# Editing a nanobody against a DUF2017 protein

The binder, a nanobody, covers a surface of helices and neighbouring loops on a DUF2017 domain-containing protein from Verrucomicrobiae. All structures and changes in binding here come from computation, not experiment.

Target sequence: MKARRLDDGGMSVILDQREWRIFSALLAQYASGLDRPPPPSHSSKDPLIEESNTWLREMQATHRQNLVKRAATWLETGSSSSTEDSSQKMLRLSGHDVEWMLQVFNDLRVSHWMLLGCPNEVDLKGEKWTEAQLPSVWSMGLCGMFQSLLLQALNGSGKPGDPSGDELTP

Starting nanobody: QVQLQESGGGLVQPGGSLRLSCAASGDVDSIIVMGWYRQSPGKQRELVATIFWYGRKHHVYSVKGRFTISRENAKNAWYLQMNSLKPEDTGVYYCHAFIDLMRQSWGQGTQVTVSS

Here is the predicted structure of the unmutated complex.
Amino acid sequence: MKARRLDDGGMSVILDQREWRIFSALLAQYASGLDRPPPPSHSSKDPLIEESNTWLREMQATHRQNLVKRAATWLETGSSSSTEDSSQKMLRLSGHDVEWMLQVFNDLRVSHWMLLGCPNEVDLKGEKWTEAQLPSVWSMGLCGMFQSLLLQALNGSGKPGDPSGDELTP
Amino acid sequence: QVQLQESGGGLVQPGGSLRLSCAASGDVDSIIVMGWYRQSPGKQRELVATIFWYGRKHHVYSVKGRFTISRENAKNAWYLQMNSLKPEDTGVYYCHAFIDLMRQSWGQGTQVTVSS
Repeated sequence: MKARRLDDGGMSVILDQREWRIFSALLAQYASGLDRPPPPSHSSKDPLIEESNTWLREMQATHRQNLVKRAATWLETGSSSSTEDSSQKMLRLSGHDVEWMLQVFNDLRVSHWMLLGCPNEVDLKGEKWTEAQLPSVWSMGLCGMFQSLLLQALNGSGKPGDPSGDELTP
Repeated sequence: QVQLQESGGGLVQPGGSLRLSCAASGDVDSIIVMGWYRQSPGKQRELVATIFWYGRKHHVYSVKGRFTISRENAKNAWYLQMNSLKPEDTGVYYCHAFIDLMRQSWGQGTQVTVSS
């Protein structure tokens, strides 16, 4: 997969069929409204602090609902603007598409992290996951991969810097 | 559908080496993550190593530096090179495929026995 920043502030993204299936499936998973508990928050007896916490939660929920709607709409209409052949899918993303997609991938990654019980970094790499938990573990990694692709293209590289390609090196 | 078949298990002395193979057939282009798992008698199946389709690898701490997951794209085959084998590595080793974010497939397993 590769991405290139365009002169108009948008982005061209080229995915093979597997990468396109994963990309679209992650957006579809988010668009279905993945349920999660809110993160633990400090509850305060101070009325001003508690009112601010309630307002913040309400703004976050509204923002998430807007992201869910953007992902759903893009899957239905926006993706039809792509060029496709039997082996590759080329996406033309506006600057706005890139912004909300980065937020979706981040929010989806956090949602899976919460479903796993908020593991620390050592526990996440500790490999004690049940078969039912593995899809969430891998979905976090896949969200991170697409975020890196988009972020590196915004910085002008156009390709992910991935040192994990052992089969790519003799 | 993806079908997985392991091979290369056997009996080996402590300190020895084995290479496990996993052959995949069917819709192999939909595989996102391949993994090796093992099950010792009376214990739950545990992760050993994984490899993503783009080449990112992960090995659990207990095998890091001794075991190496790899793949051969031309043959749709995945390998687990196991060096410096210990009696605690004894178990049934399974190949596993994560497919389309929703589906999983398991091989039948191959026995690895590390005994003097």

Numbering runs sequentially along each chain, without an antibody scheme. Each step edits the template, the best design so far, and is ranked against it on predicted binding.

## Step 1: Y54F

Problem: The binder's Y54, in CDR2, rests against target M145. How does Y54F fare?

Solution: It ranks about level and is not kept. Phenylalanine still meets M145, so the hydroxyl seems dispensable.

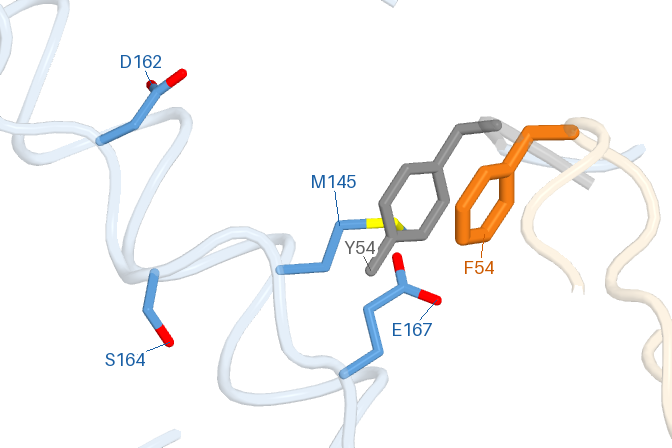
Y54F with target M145, D162, S164 and E167; close-ups show old side chains in gray, new ones in orange and target residues in blue. Here and below, any dashes link polar atoms that lie close in one sampled model; some don't hold up in repeat predictions, and the text doesn't count them.

## Step 2: W53V, G55S and L101F

Problem: In CDR2, W53 touches target R18, E19, I22, L142 and M145, while G55 has no steady partner. CDR3's L101 meets target A25 and L26. What do W53V, G55S and L101F do together?

Solution: The variant ranks far lower and cannot be placed reliably. Losing tryptophan's broad surface is a plausible cause, but no edit is isolated.

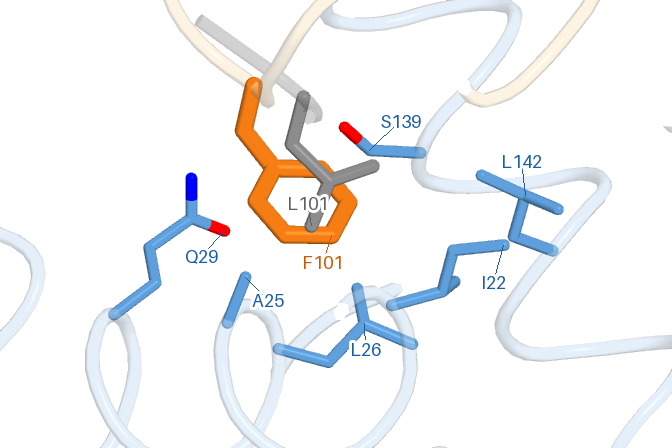
L101F with target I22, A25, L26, Q29, S139 and L142.

## Step 3: F98L

Problem: CDR3's F98 lies against target P135 and W138. What follows from F98L?

Solution: The design ranks far lower, with no dependable binding mode. Leucine is hydrophobic too, but these target rings probably need a flat aromatic partner.

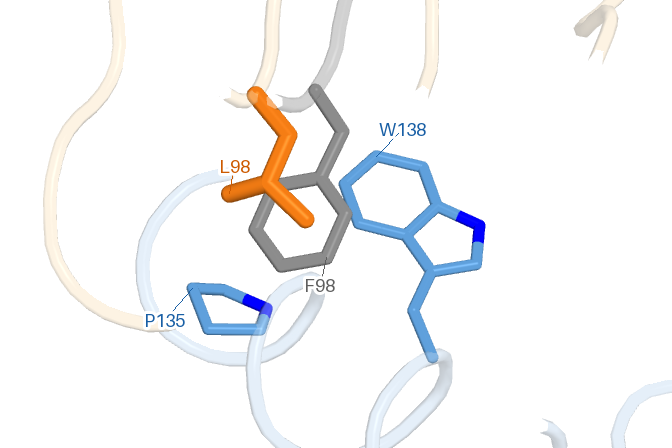
F98L with target P135 and W138.

## Step 4: K57Y

Problem: K57, in CDR2, only grazes target S164 and D166. Where does K57Y rank?

Solution: Roughly alongside the template, which stays. Tyrosine touches target G165 and hydrogen-bonds to its backbone, and its own backbone pairs with D166 and L168. That stretch may be too flexible to reward extra contacts.

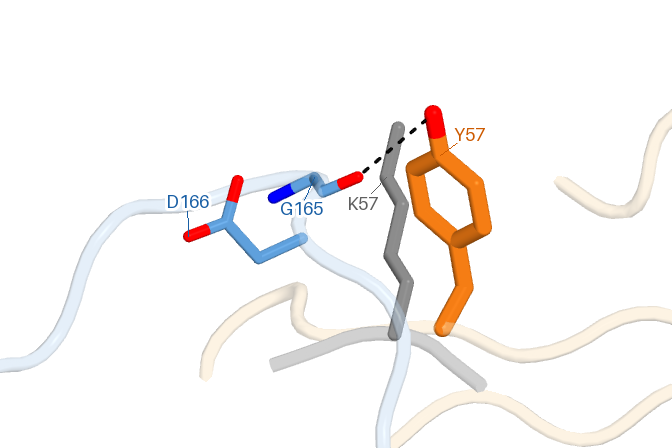
K57Y with target G165 and D166.

## Step 5: W53Q

Problem: The binder's W53 spans target R18, E19, I22, L142 and M145. What happens with W53Q alone?

Solution: It ranks far lower, and its position becomes uncertain. A smaller, polar side chain likely covers this largely hydrophobic patch poorly.

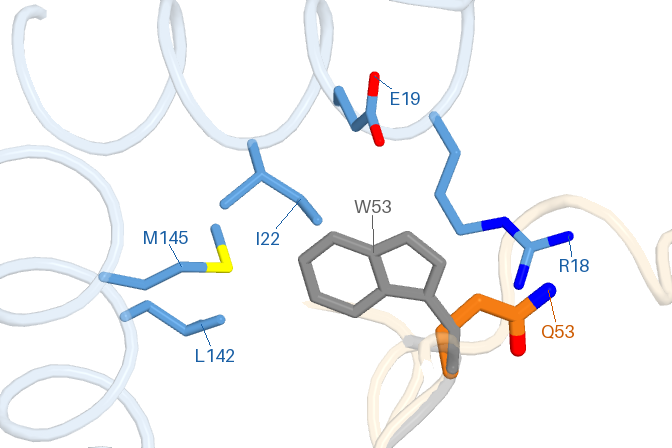
W53Q, overlaid on the earlier design's pose, with target R18, E19, I22, L142 and M145.

## Step 6: Q104M

Problem: CDR3's Q104 hydrogen-bonds to the backbone of target E131. How does Q104M compare?

Solution: It ranks higher and becomes the template. Methionine gives up the bond and nestles against E131 and P135, suggesting that nonpolar contact is worth more here.

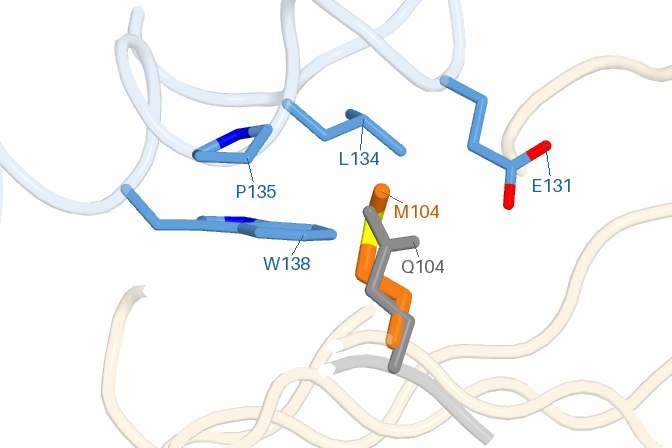
Q104M with target E131, L134, P135 and W138.

## Step 7: V33A

Problem: V33, in CDR1, leans on target W138. What does V33A do?

Solution: The design ranks far lower and has no trustworthy placement. Removing two methyl groups probably leaves a gap beside the target's ring.

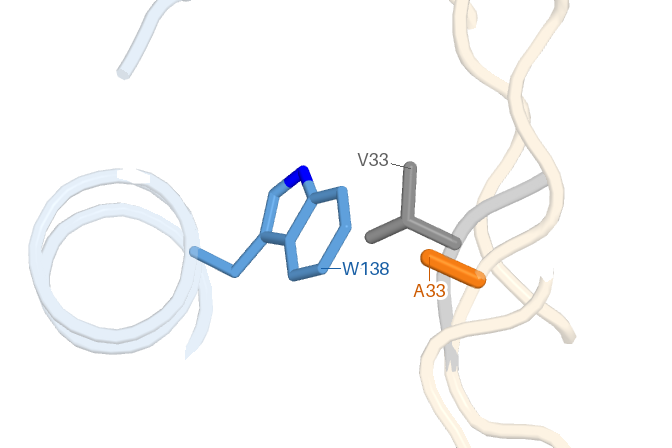
V33A with target W138.

## Step 8: D29Q

Problem: CDR1's D29 holds target R18 by a salt bridge and a backbone hydrogen bond. How does D29Q fare?

Solution: The rank hardly moves, and the template stands. Glutamine keeps the backbone bond and replaces the bridge with a hydrogen bond, so the charge appears optional.

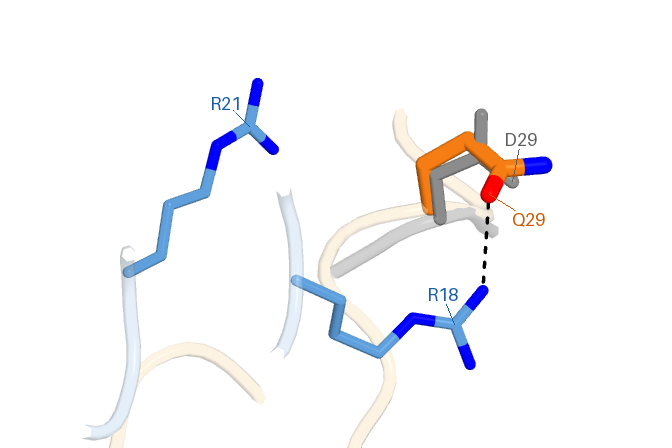
D29Q with target R18 and R21.

## Step 9: D29P, T50V and Y54L

Problem: The binder's D29 pairs with target R18, while CDR2's T50 brushes W138 and its Y54 contacts M145. What comes of D29P, T50V and Y54L?

Solution: Together they rank far lower, with no convincing complex. Proline could distort CDR1, or either CDR2 edit could spoil the fit; this step cannot separate them.

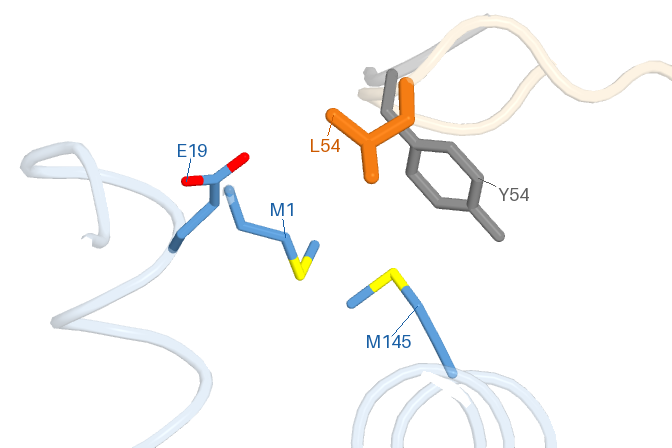
Y54L, overlaid on the earlier design's pose, with target M1, E19 and M145.

## Step 10: W53E

Problem: The binder's W53 covers target I22, L142 and M145, and reaches R18 and E19. Where does W53E rank?

Solution: Far lower, without a reliable docked position. Glutamate might pair with R18, but like valine and glutamine it lacks the large ring this patch seems to need.

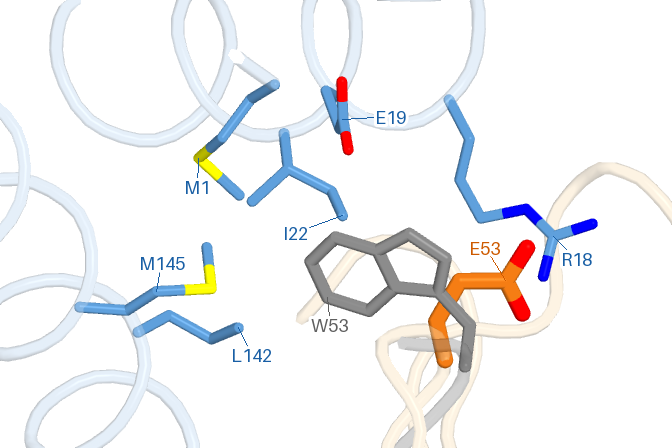
W53E, overlaid on the earlier design's pose, with target M1, R18, E19, I22, L142 and M145.

## Step 11: Y54L

Problem: The binder's Y54 sits against target M145. What happens with Y54L alone?

Solution: It ranks far lower. The binder shifts, leucine only skims target M1, E19 and M145, and binder F52 loses L142. Since phenylalanine is tolerated, an aromatic ring probably steadies CDR2. This edit could by itself account for step 9.

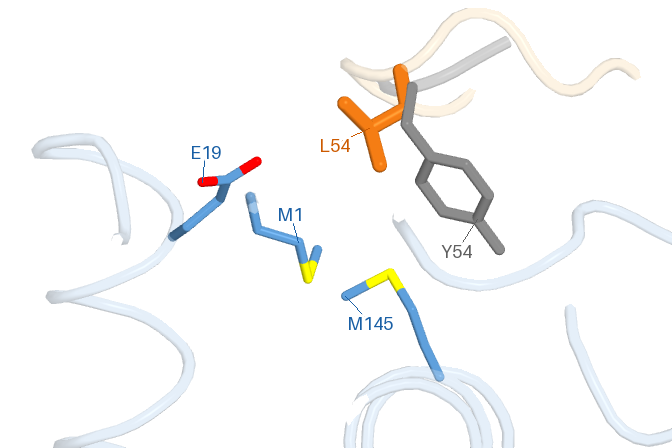
Y54L with target M1, E19 and M145.

## Step 12: D29Y

Problem: The binder's D29 makes a salt bridge and a backbone hydrogen bond with target R18. How does D29Y compare?

Solution: The two rank about equally, so aspartate stays. The backbone now bonds to both R18 and R21, again suggesting that it matters more than the side chain.

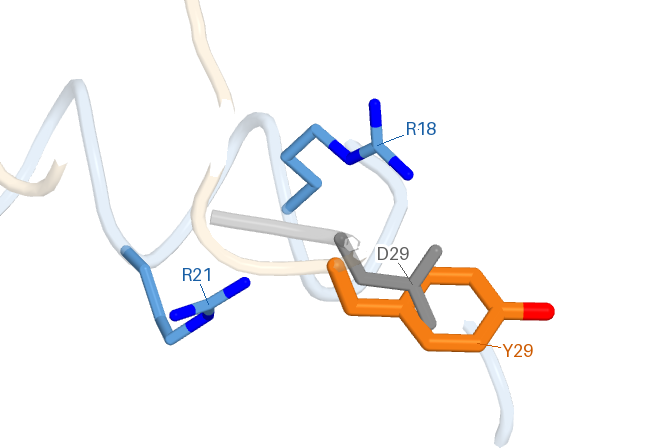
D29Y with target R18 and R21.

## Step 13: L101G

Problem: CDR3's L101 covers target A25 and L26. What follows from L101G?

Solution: The variant ranks far lower and cannot be positioned with confidence. Glycine likely leaves this hydrophobic spot bare, with nothing added to cover it, and may loosen the loop.

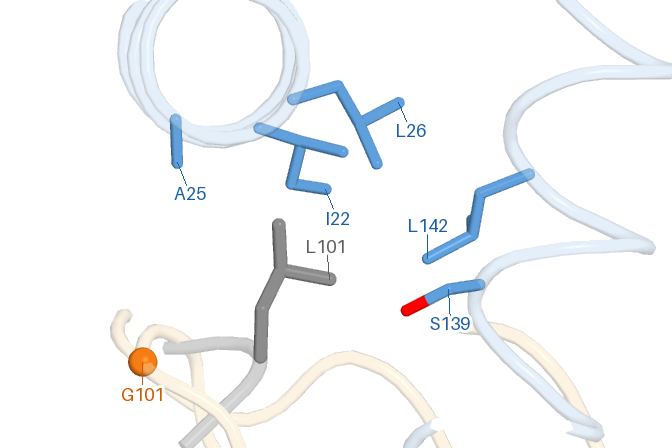
L101G, overlaid on the earlier design's pose, with target I22, A25, L26, S139 and L142.

## Step 14: F52W

Problem: F52, in CDR2, contacts target W138 and L142. What does F52W do?

Solution: It ranks far higher and is carried forward. Tryptophan keeps both partners and reaches target P163, probably filling space between helix and loop.

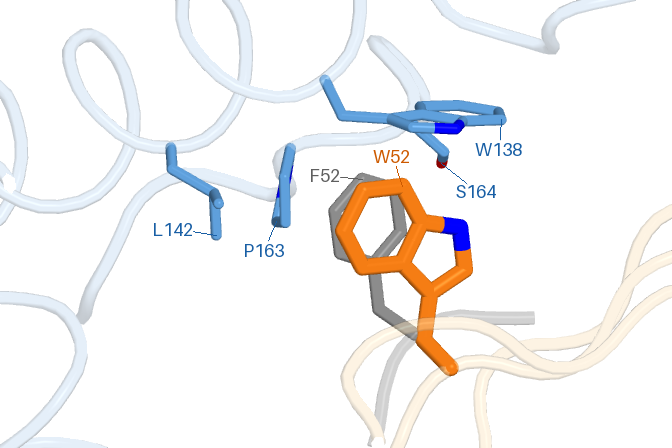
F52W with target W138, L142, P163 and S164.

## Step 15: D100T, L101S and M102L

Problem: In CDR3, D100 has no steady partner, L101 touches target A25 and L26, and M102 grazes P135. How do D100T, L101S and M102L fare?

Solution: The trio ranks higher and joins the template. S101 makes no steady contact, but L102 takes over A25 and L26 and adds Q29. T100 hydrogen-bonds to target R21, which also gains a salt bridge from binder D27, while D29 loses its bridge to R18. The leucine handover may explain the contrast with L101G, though no single edit can be credited.

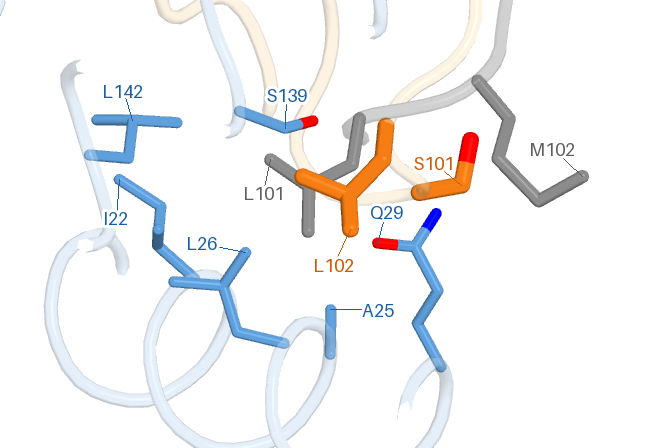
M102L and L101S with target I22, A25, L26, Q29, S139 and L142.

## Step 16: H58D

Problem: CDR2's H58 touches target K125 and E127 and hydrogen-bonds to the latter. Where does H58D rank?

Solution: About the same, so it is not adopted. Aspartate keeps only K125, but the backbone of binder Y61 bonds to E127, perhaps compensating.

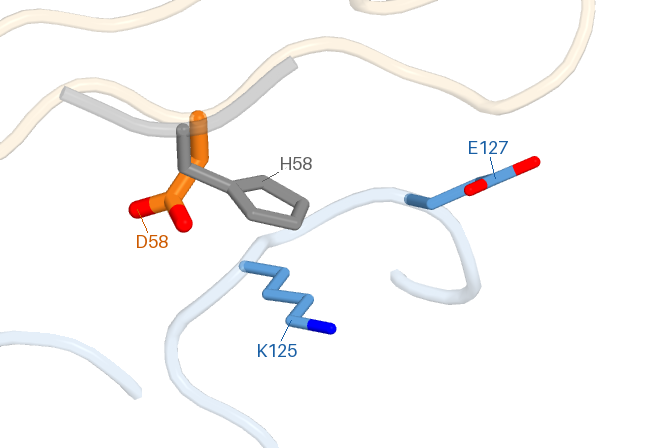
H58D with target K125 and E127.

## Step 17: L102Q

Problem: CDR3's L102 lies against target A25, L26 and Q29. What happens with L102Q?

Solution: The design ranks lower. Glutamine keeps L26 and hydrogen-bonds to Q29 but loses A25, and binder F98 loses L142. The polar bond apparently cannot replace leucine's hydrophobic cover.

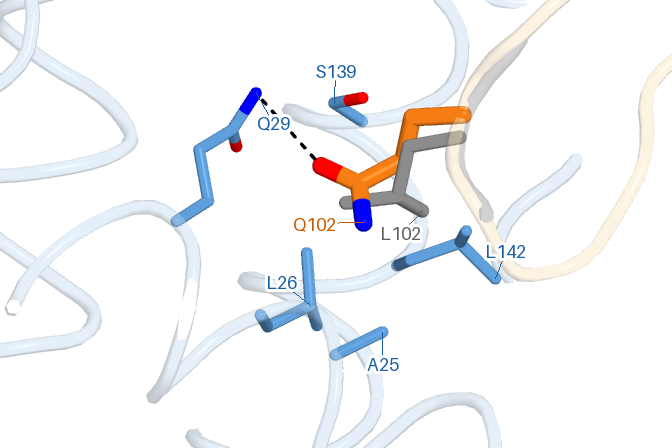
L102Q with target A25, L26, Q29, S139 and L142.

## Step 18: F98N

Problem: The binder's F98 now meets target P135, W138 and L142. How does F98N compare?

Solution: It ranks far lower, with no credible placement. As with leucine, the missing aromatic ring is the likely cause.

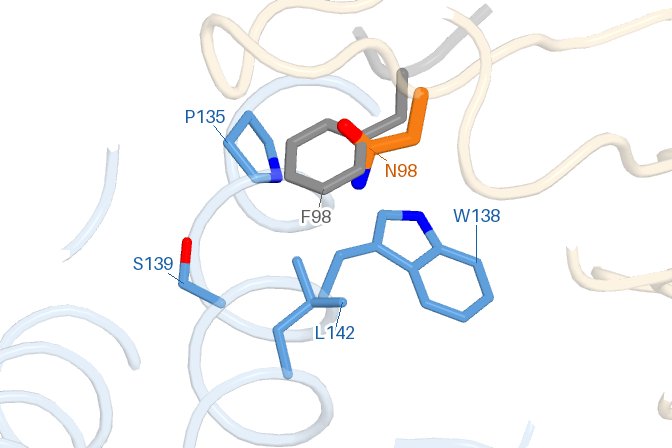
F98N with target P135, W138, S139 and L142.

## The final design

The best design, from step 15, carries F52W, D100T, L101S, M102L and Q104M. It ranks far higher than the start, and its interface is predicted with confidence.

Final sequence: QVQLQESGGGLVQPGGSLRLSCAASGDVDSIIVMGWYRQSPGKQRELVATIWWYGRKHHVYSVKGRFTISRENAKNAWYLQMNSLKPEDTGVYYCHAFITSLRMSWGQGTQVTVSS

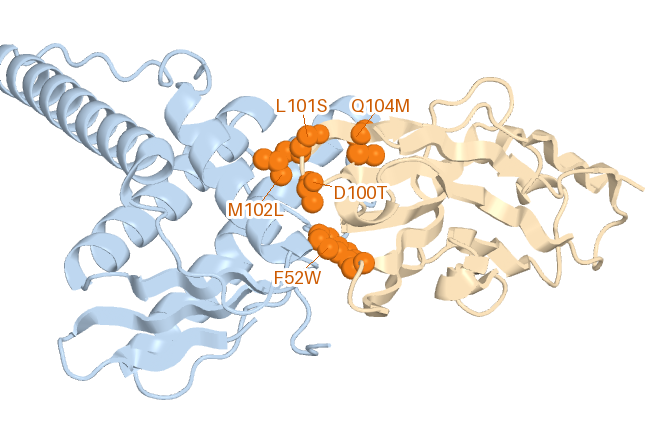
The final complex, with the target pale blue, the binder pale orange and side chains that differ from the start as orange spheres.

## What this target wants

The predictions favor large aromatic side chains over the target's hydrophobic helical surface. Binder W52 bridges W138, L142 and P163; W53 covers I22, L142 and M145; and F98 meets P135, W138 and L142. Position 54 takes tyrosine or phenylalanine, with the final tyrosine lying against target D162 and P163.

Around these rings, the predictions favor nonpolar side chains: valine at 33 against W138, methionine at 104 against P135, and a CDR3 leucine over A25 and L26, best placed at 102 alongside T100 and S101.

Binder positions 29, 57 and 58 tolerate some variation, but their single edits bring no clear predicted gain. The edits to avoid are those that remove the ring at 53, 54 or 98, shrink V33, or leave target A25 and L26 without a hydrophobic partner.